Engineer: The target is a DUF971 domain-containing protein from Aquirhabdus: MIPPSITNDPDQRTLTLTWDNGLQQDFNHGALRAACLCAFCRARGLQGETIDIEPLRYITAIHAHGYGLQIVFDDGHDRGIYPWPYLQGMI

The starting design is an 86-residue minibinder: GVRLLGEDENEIEELIVEDVLGRLVLLDMLIDKKTGKIIAPTIFINGFHQEIENISDKKLNAIIENLPEEFRKIFSDYVKEVKARQ

Backbone model:
């Protein structure tokens, strides 16, 4: 429940979370986009559409909330909601 | 708290619901404007993604009871439909 520290490296397209126990997770920006579970992305996946896998996808904005992060990407997608435990459970 | 995110021909509904057990529930729904039916929902319970098929009826009823009135029937009907496919 304690929020991590957040470091964004736009040149490397890497988001780094540092948790209260000192563990660090590195997320490629494109991997976060591909992991979006918003209702729109879920609906497209259920219809058999390929989730966006643009290799140079990057984050344009990050909004911290009590539950986690809202992340905006260069394709204009702003519906990505990433609760802290969801992020923590990603590789 | 309840927050709506607008969409073109479909309405995206993002709902933050606290059930009576003090759990944080984030519900994101894509609703077809013509039919009023849910196309796809995403549910996080205390930050863990859950498929409706794997959520107990007790928890689902608690979520429904804590939804704004305009979403209760729509979500309840969707839950019944999903559970019937089991």
């Amino acid at each position: 429940m304690i929020p991590p520290s957040i470091t964004n490296d736009p040149d490397q397209r890497t988001l780094t979370l540092t948790w209260d126990n000192g563990l660090q997770q590195d997320f490629n920006h494109g991997a976060l986009r591909a992991a979006c579970l918003c209702a729109f992305c879920r609906a497209r996946g259920l219809q058999g559409e390929t989730i966006d896998i643009e290799p140079l996808r990057y984050i344009t904005a990050i909004h911290a909330h009590g539950y986690g992060l809202q992340i905006v990407f260069d394709d204009g997608h702003d519906r990505g909601i990433y609760p802290w435990p969801y992020l923590q459970g990603m590789i | 708290g309840v927050r709506l995110l607008g969409e073109d021909e479909n309405e995206i509904e993002e709902l933050i619901v606290e059930d009576v057990l003090g759990r944080l529930v984030l519900l994101d729904m894509l609703i077809d404007k013509k039919t009023g039916k849910i196309i796809a929902p995403t549910i996080f319970i205390n930050g863990f993604h859950q498929e409706i098929e794997n959520i107990s009826d007790k928890k689902l009823n608690a979520i429904i009871e804590n939804l704004p009135e305009e979403f209760r029937k729509i979500f309840s009907d969707y839950v019944k439909e999903v559970k019937a496919r089991q």

Where does it sit?

Analyst: Mainly its strands and a loop lie against target L37 to A43, Y67, and R79 to Y86, a mix of hydrophobic surface and arginines. All structures and binding changes here are model predictions, not observations.

Engineer: What does I12E/T42Q do, in the binder's second and fourth strands?

Analyst: It makes a much poorer predicted binder, with no reliable pose. Originally I12 rests against target R79, while T42 touches target L37 and hydrogen-bonds to its backbone. Longer glutamine may not fit that geometry, but either mutation could be responsible.

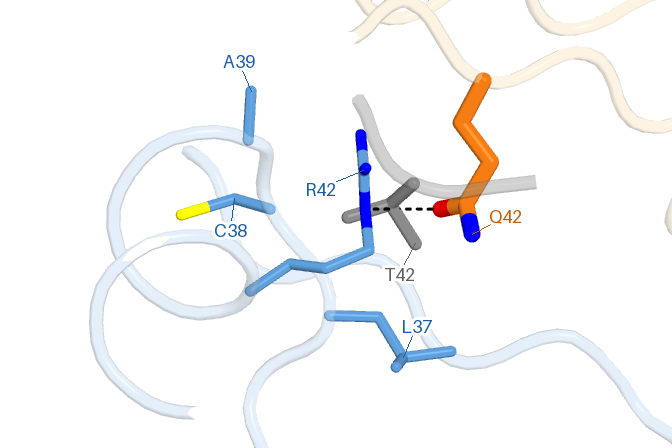
T42Q is shown near target L37, C38, A39 and R42, with the old side chain gray, the new one orange and target residues blue. Only one of the repeated predictions is pictured each time, with dashes for its possible hydrogen bonds; only those that persist from model to model count as bonds in the text.

Engineer: And L5F/L24Y, in the first and third strands?

Analyst: The pair is predicted to be tolerated. F5 leans on target R79, which leucine only grazes, and Y24 keeps the contact with target Y67. Binder D28 loses target C38, and the rings bring no net gain.

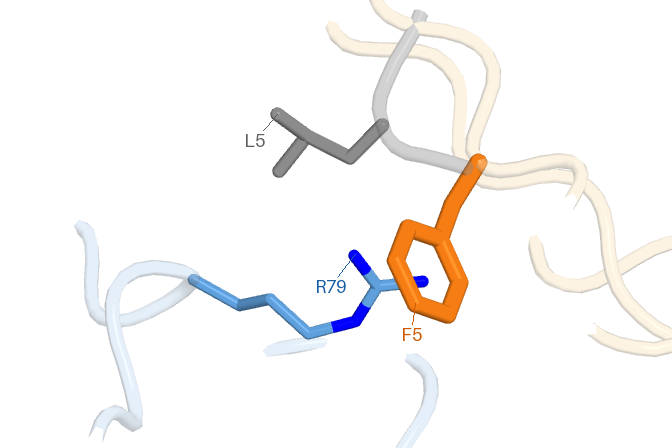
L5F is shown beside target R79, with the old binder laid onto the new pose.

Engineer: What about two alanines, E7A/I39A?

Analyst: Predicted binding is essentially unchanged. Binder E7 only brushes target F40 and R79, and binder I39 brushes A43. The alanines make no lasting contact and binder I12 leaves R79, so these contacts seem dispensable.

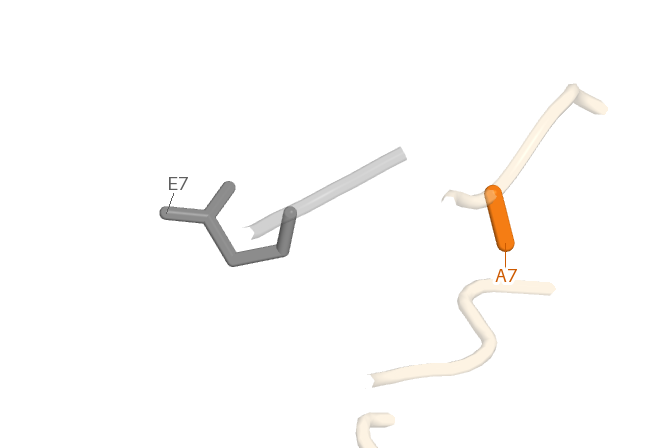
E7A is shown with the old binder laid onto the new pose and no target residue close enough to draw.

Engineer: How does L30M fare, in the third strand?

Analyst: It is predicted to be neutral. Methionine trades leucine's contact with target A39 for neighboring F40, apparently an even hydrophobic exchange, while binder D28 loses target C38.

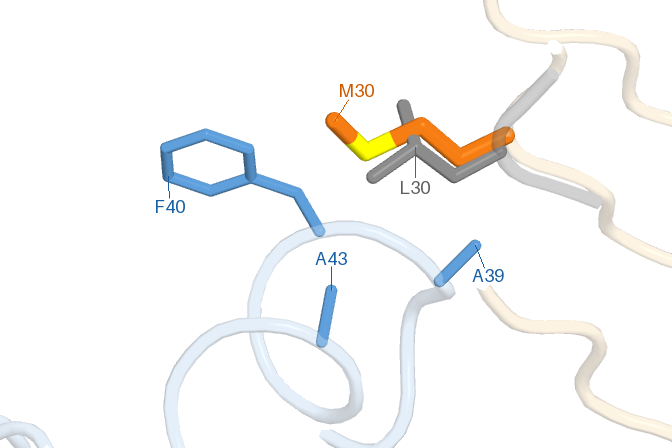
L30M is shown with target A39, F40 and A43.

Engineer: And R3Q/E14D, in the first two strands?

Analyst: This variant is neither a better nor a poorer predicted binder. R3 skims target H65, whereas Q3 hydrogen-bonds to target R79. D14 swaps glutamate's packing against target I81 for a salt bridge to R79. New polar bonds may merely replace bonds to water.

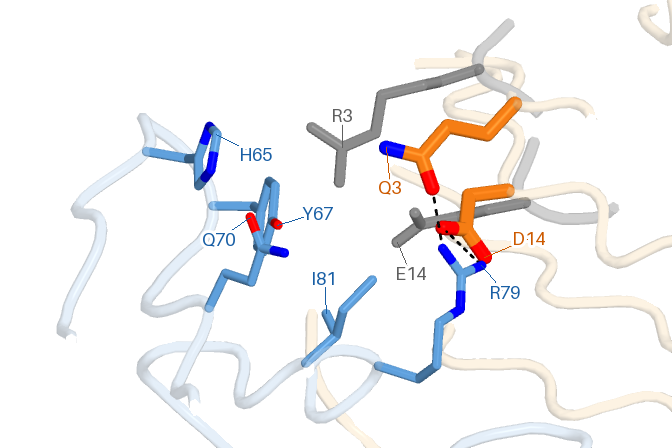
R3Q and E14D are shown with target H65, Y67, Q70, R79 and I81.

Engineer: What happens with E51F, in the loop after the fourth strand?

Analyst: It is predicted to be severely damaging, and the pose becomes uncertain. Binder E51 forms a salt bridge with target R42. Phenylalanine cannot, which suggests the charge pairing matters.

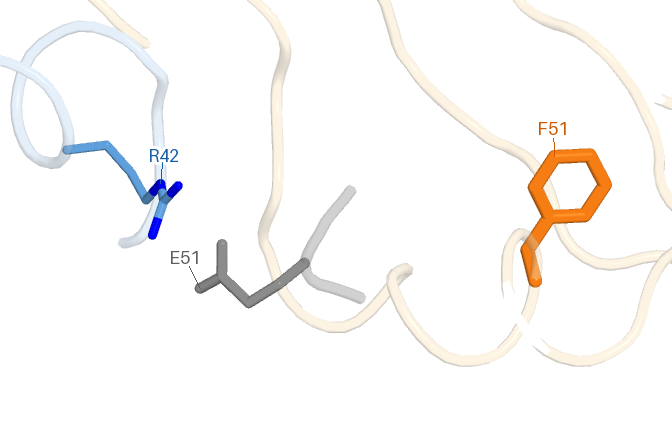
E51F is shown near target R42, with the variant laid onto the earlier design's pose.

Engineer: And N46D/F48H, in that same loop?

Analyst: That gives a better predicted binder and becomes the working design. Binder residue 46 still only grazes target P85, histidine lies against that proline as phenylalanine does, and binder D28 loses target C38. These contacts don't explain the gain, and neither mutation can be credited alone.

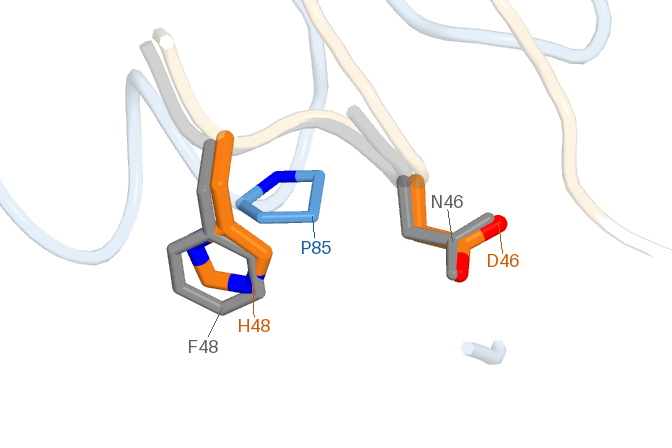
F48H and N46D are shown with target P85.

Engineer: From there, what does E13L/G47V do, in the second strand and that loop?

Analyst: The variant is a far poorer predicted binder, with no dependable pose. In the working design, E13 lies against target R79 and pairs with its charge, and G47 makes a backbone-to-backbone hydrogen bond with target Y86. Leucine removes the charge and valine may crowd the loop; either could contribute.

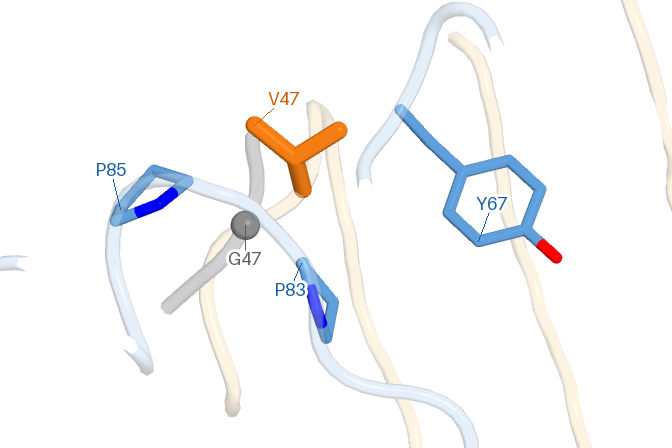
G47V is shown with target Y67, P83 and P85.

Engineer: What about A40W, in the fourth strand?

Analyst: It is predicted to be damaging. Binder A40 sits against target A43, while tryptophan contacts target R42 and L46 instead. The bulky ring probably cannot keep alanine's close fit.

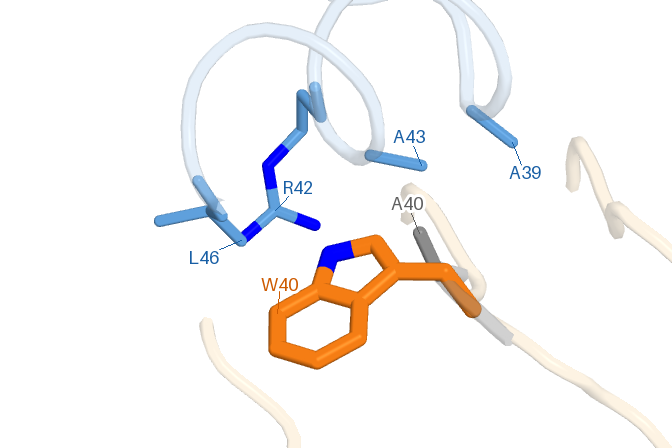
A40W is shown with target A39, R42, A43 and L46.

Engineer: And I16V/E65N, in the second strand and first helix?

Analyst: Both together are predicted to be tolerated. Neither position holds a lasting target contact before or after, consistent with the lack of change.

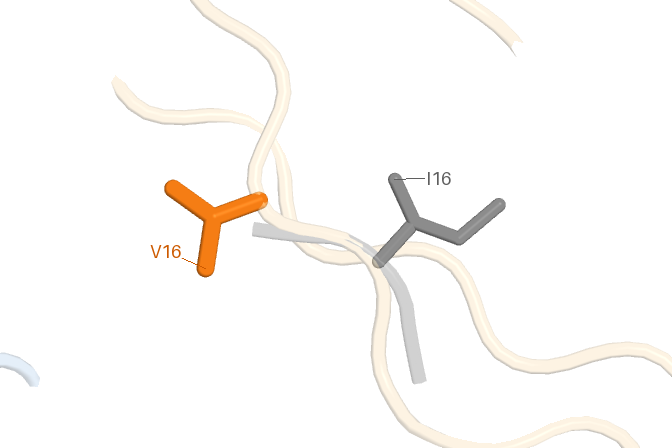
I16V is shown with no target residue close enough to draw.

Engineer: How about L21G, in the loop between the second and third strands?

Analyst: It is predicted to be strongly advantageous and joins N46D/F48H in the working design. Neither leucine nor glycine steadily touches the target here. Elsewhere, binder E13 gains a hydrogen bond to target F40's backbone, binder L15 meets target Y67, and binder D28 meets target I81. Glycine's backbone freedom may let the neighboring strands settle more closely.

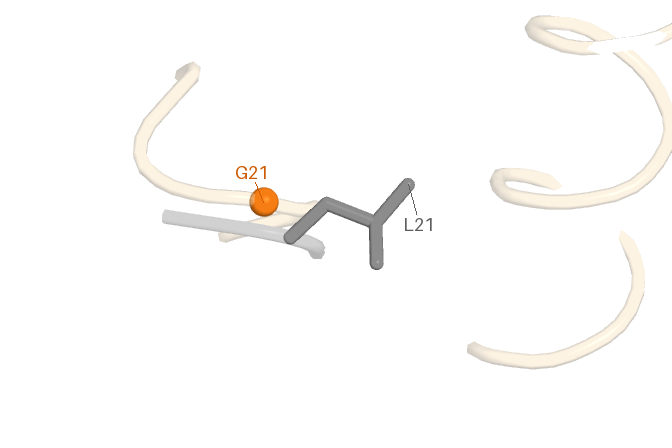
L21G is shown with no target residue close enough to draw.

Engineer: And L5Q/E13I, in the first two strands?

Analyst: That is a much poorer predicted binder. E13 now bonds to the backbone of target A39 and F40 and pairs with R79; isoleucine keeps none of this. Q5 retains target R79, adding a hydrogen bond, but gives up leucine's contact with I81. Binder R3 and L15 also lose target Y67, and binder E11 loses its salt bridge to target R44. Both variants replacing E13 suggest it matters, though neither isolates it.

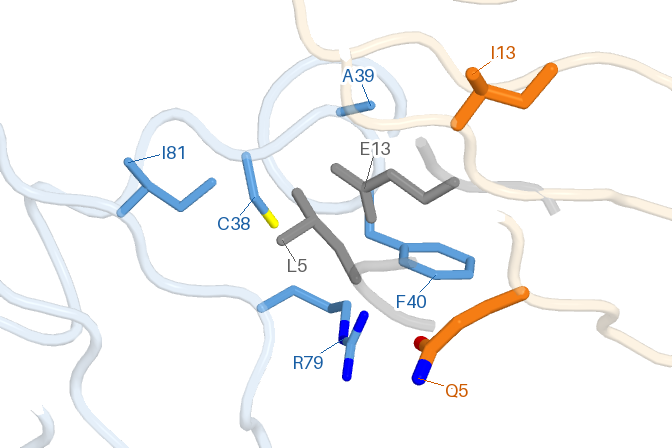
E13I and L5Q are shown with target C38, A39, F40, R79 and I81.

Engineer: What does G47S do on its own?

Analyst: It is predicted to be highly damaging. Serine presses against target P83 and P85, the backbone bond to Y86 disappears, and binder F44 loses Y86 too. Even a small side chain seems to displace this loop, which fits the valine variant.

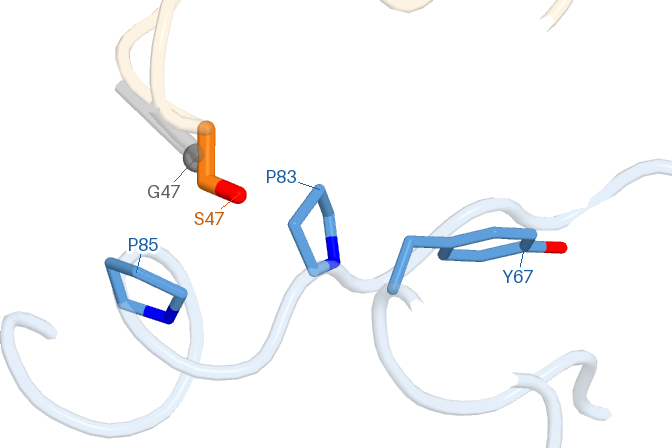
G47S is shown with target Y67, P83 and P85.

Engineer: And L15D, in the second strand?

Analyst: A far poorer predicted binder results. Leucine covers target Y67 and I81, while aspartate hardly reaches I81. Binder R3 loses its bond to Y67, binder L5 leaves I81, and binder E13 loses its bond to target A39 despite gaining packing against R79. A short, charged side chain probably suits this hydrophobic patch badly.

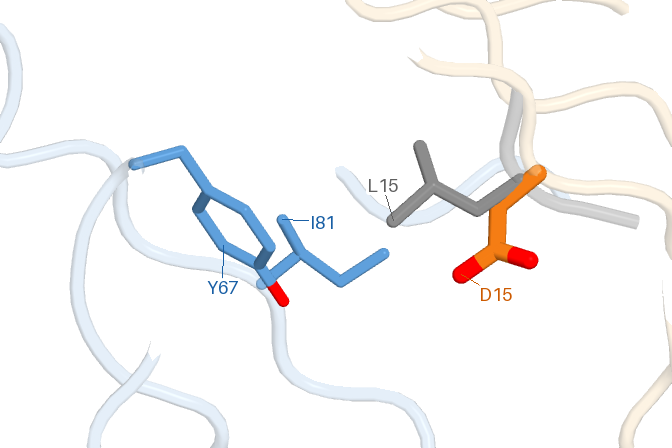
L15D is shown with target Y67 and I81.

Engineer: What about L5I, in the first strand?

Analyst: It is predicted to be tolerated. Isoleucine keeps target I81 but lets go of R79. Together with the phenylalanine variant, this suggests several hydrophobic shapes fit here.

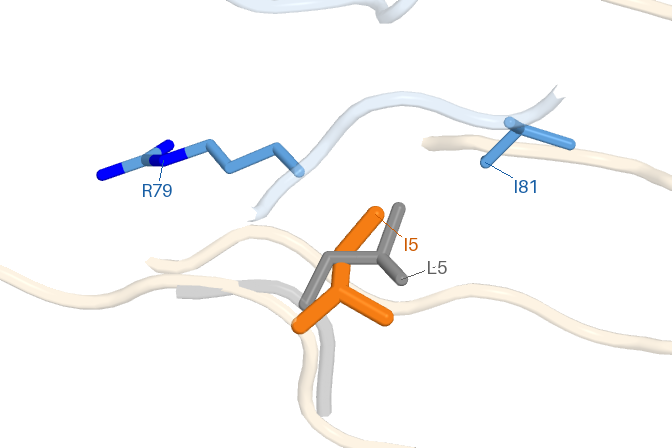
L5I is shown with target R79 and I81.

Engineer: And P41A, in the fourth strand?

Analyst: The mutation is predicted to be very damaging. Proline's backbone hydrogen-bonds to target R42, whereas alanine only brushes target A39. Binder L26 gains target P83, but binder L5 loses R79 and binder E11 loses R44. Proline's rigidity probably holds the backbone in position for that bond.

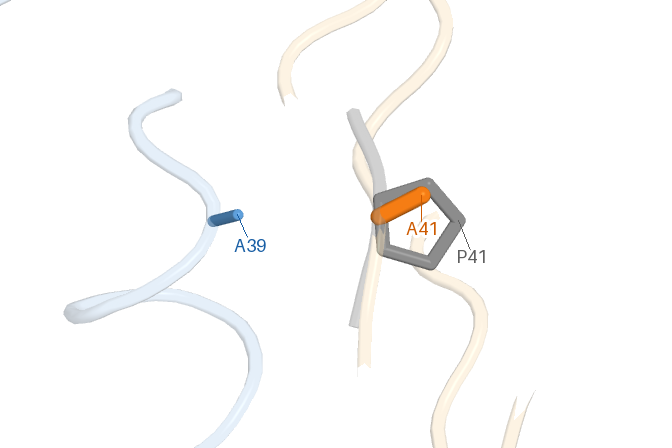
P41A is shown with target A39.

Engineer: Which design comes out best overall?

Analyst: The one carrying L21G/N46D/F48H, a far better predicted binder than the start, with a confidently modelled interface: GVRLLGEDENEIEELIVEDVGGRLVLLDMLIDKKTGKIIAPTIFIDGHHQEIENISDKKLNAIIENLPEEFRKIFSDYVKEVKARQ

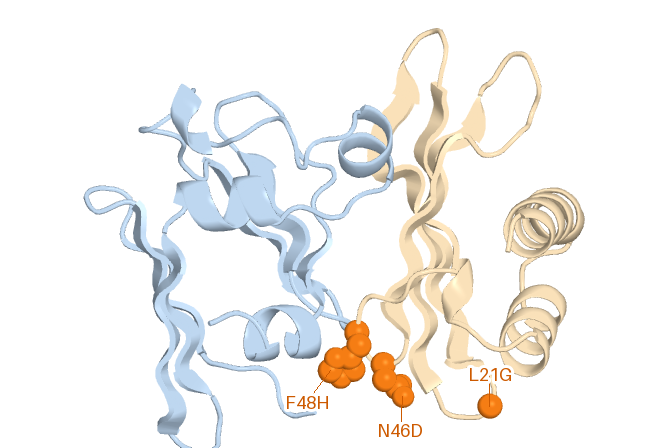
The whole final complex is shown with the target pale blue, the binder pale orange and side chains that differ from the start as orange spheres.

Engineer: So what does this target want from a binder?

Analyst: The predictions favor hydrophobic cover for target Y67 and I81, especially from binder L15, supported by L5, L24 and L26. They favor acidic partners for the target's arginines: E51 for R42 and, less directly tested, E13 for R79 and E11 for R44. Binder T42 and F44 lie against target L37, though neither is changed alone.

Backbone shape seems just as important. The predictions favor binder P41 and G47 for the bonds to target R42 and Y86, small A40 against target A43, G21 away from the interface, and D46 with H48 near target P85. They argue against bulk at binder position 40, a side chain at 47, charge at 15, and hydrophobic replacements for the glutamates facing arginine.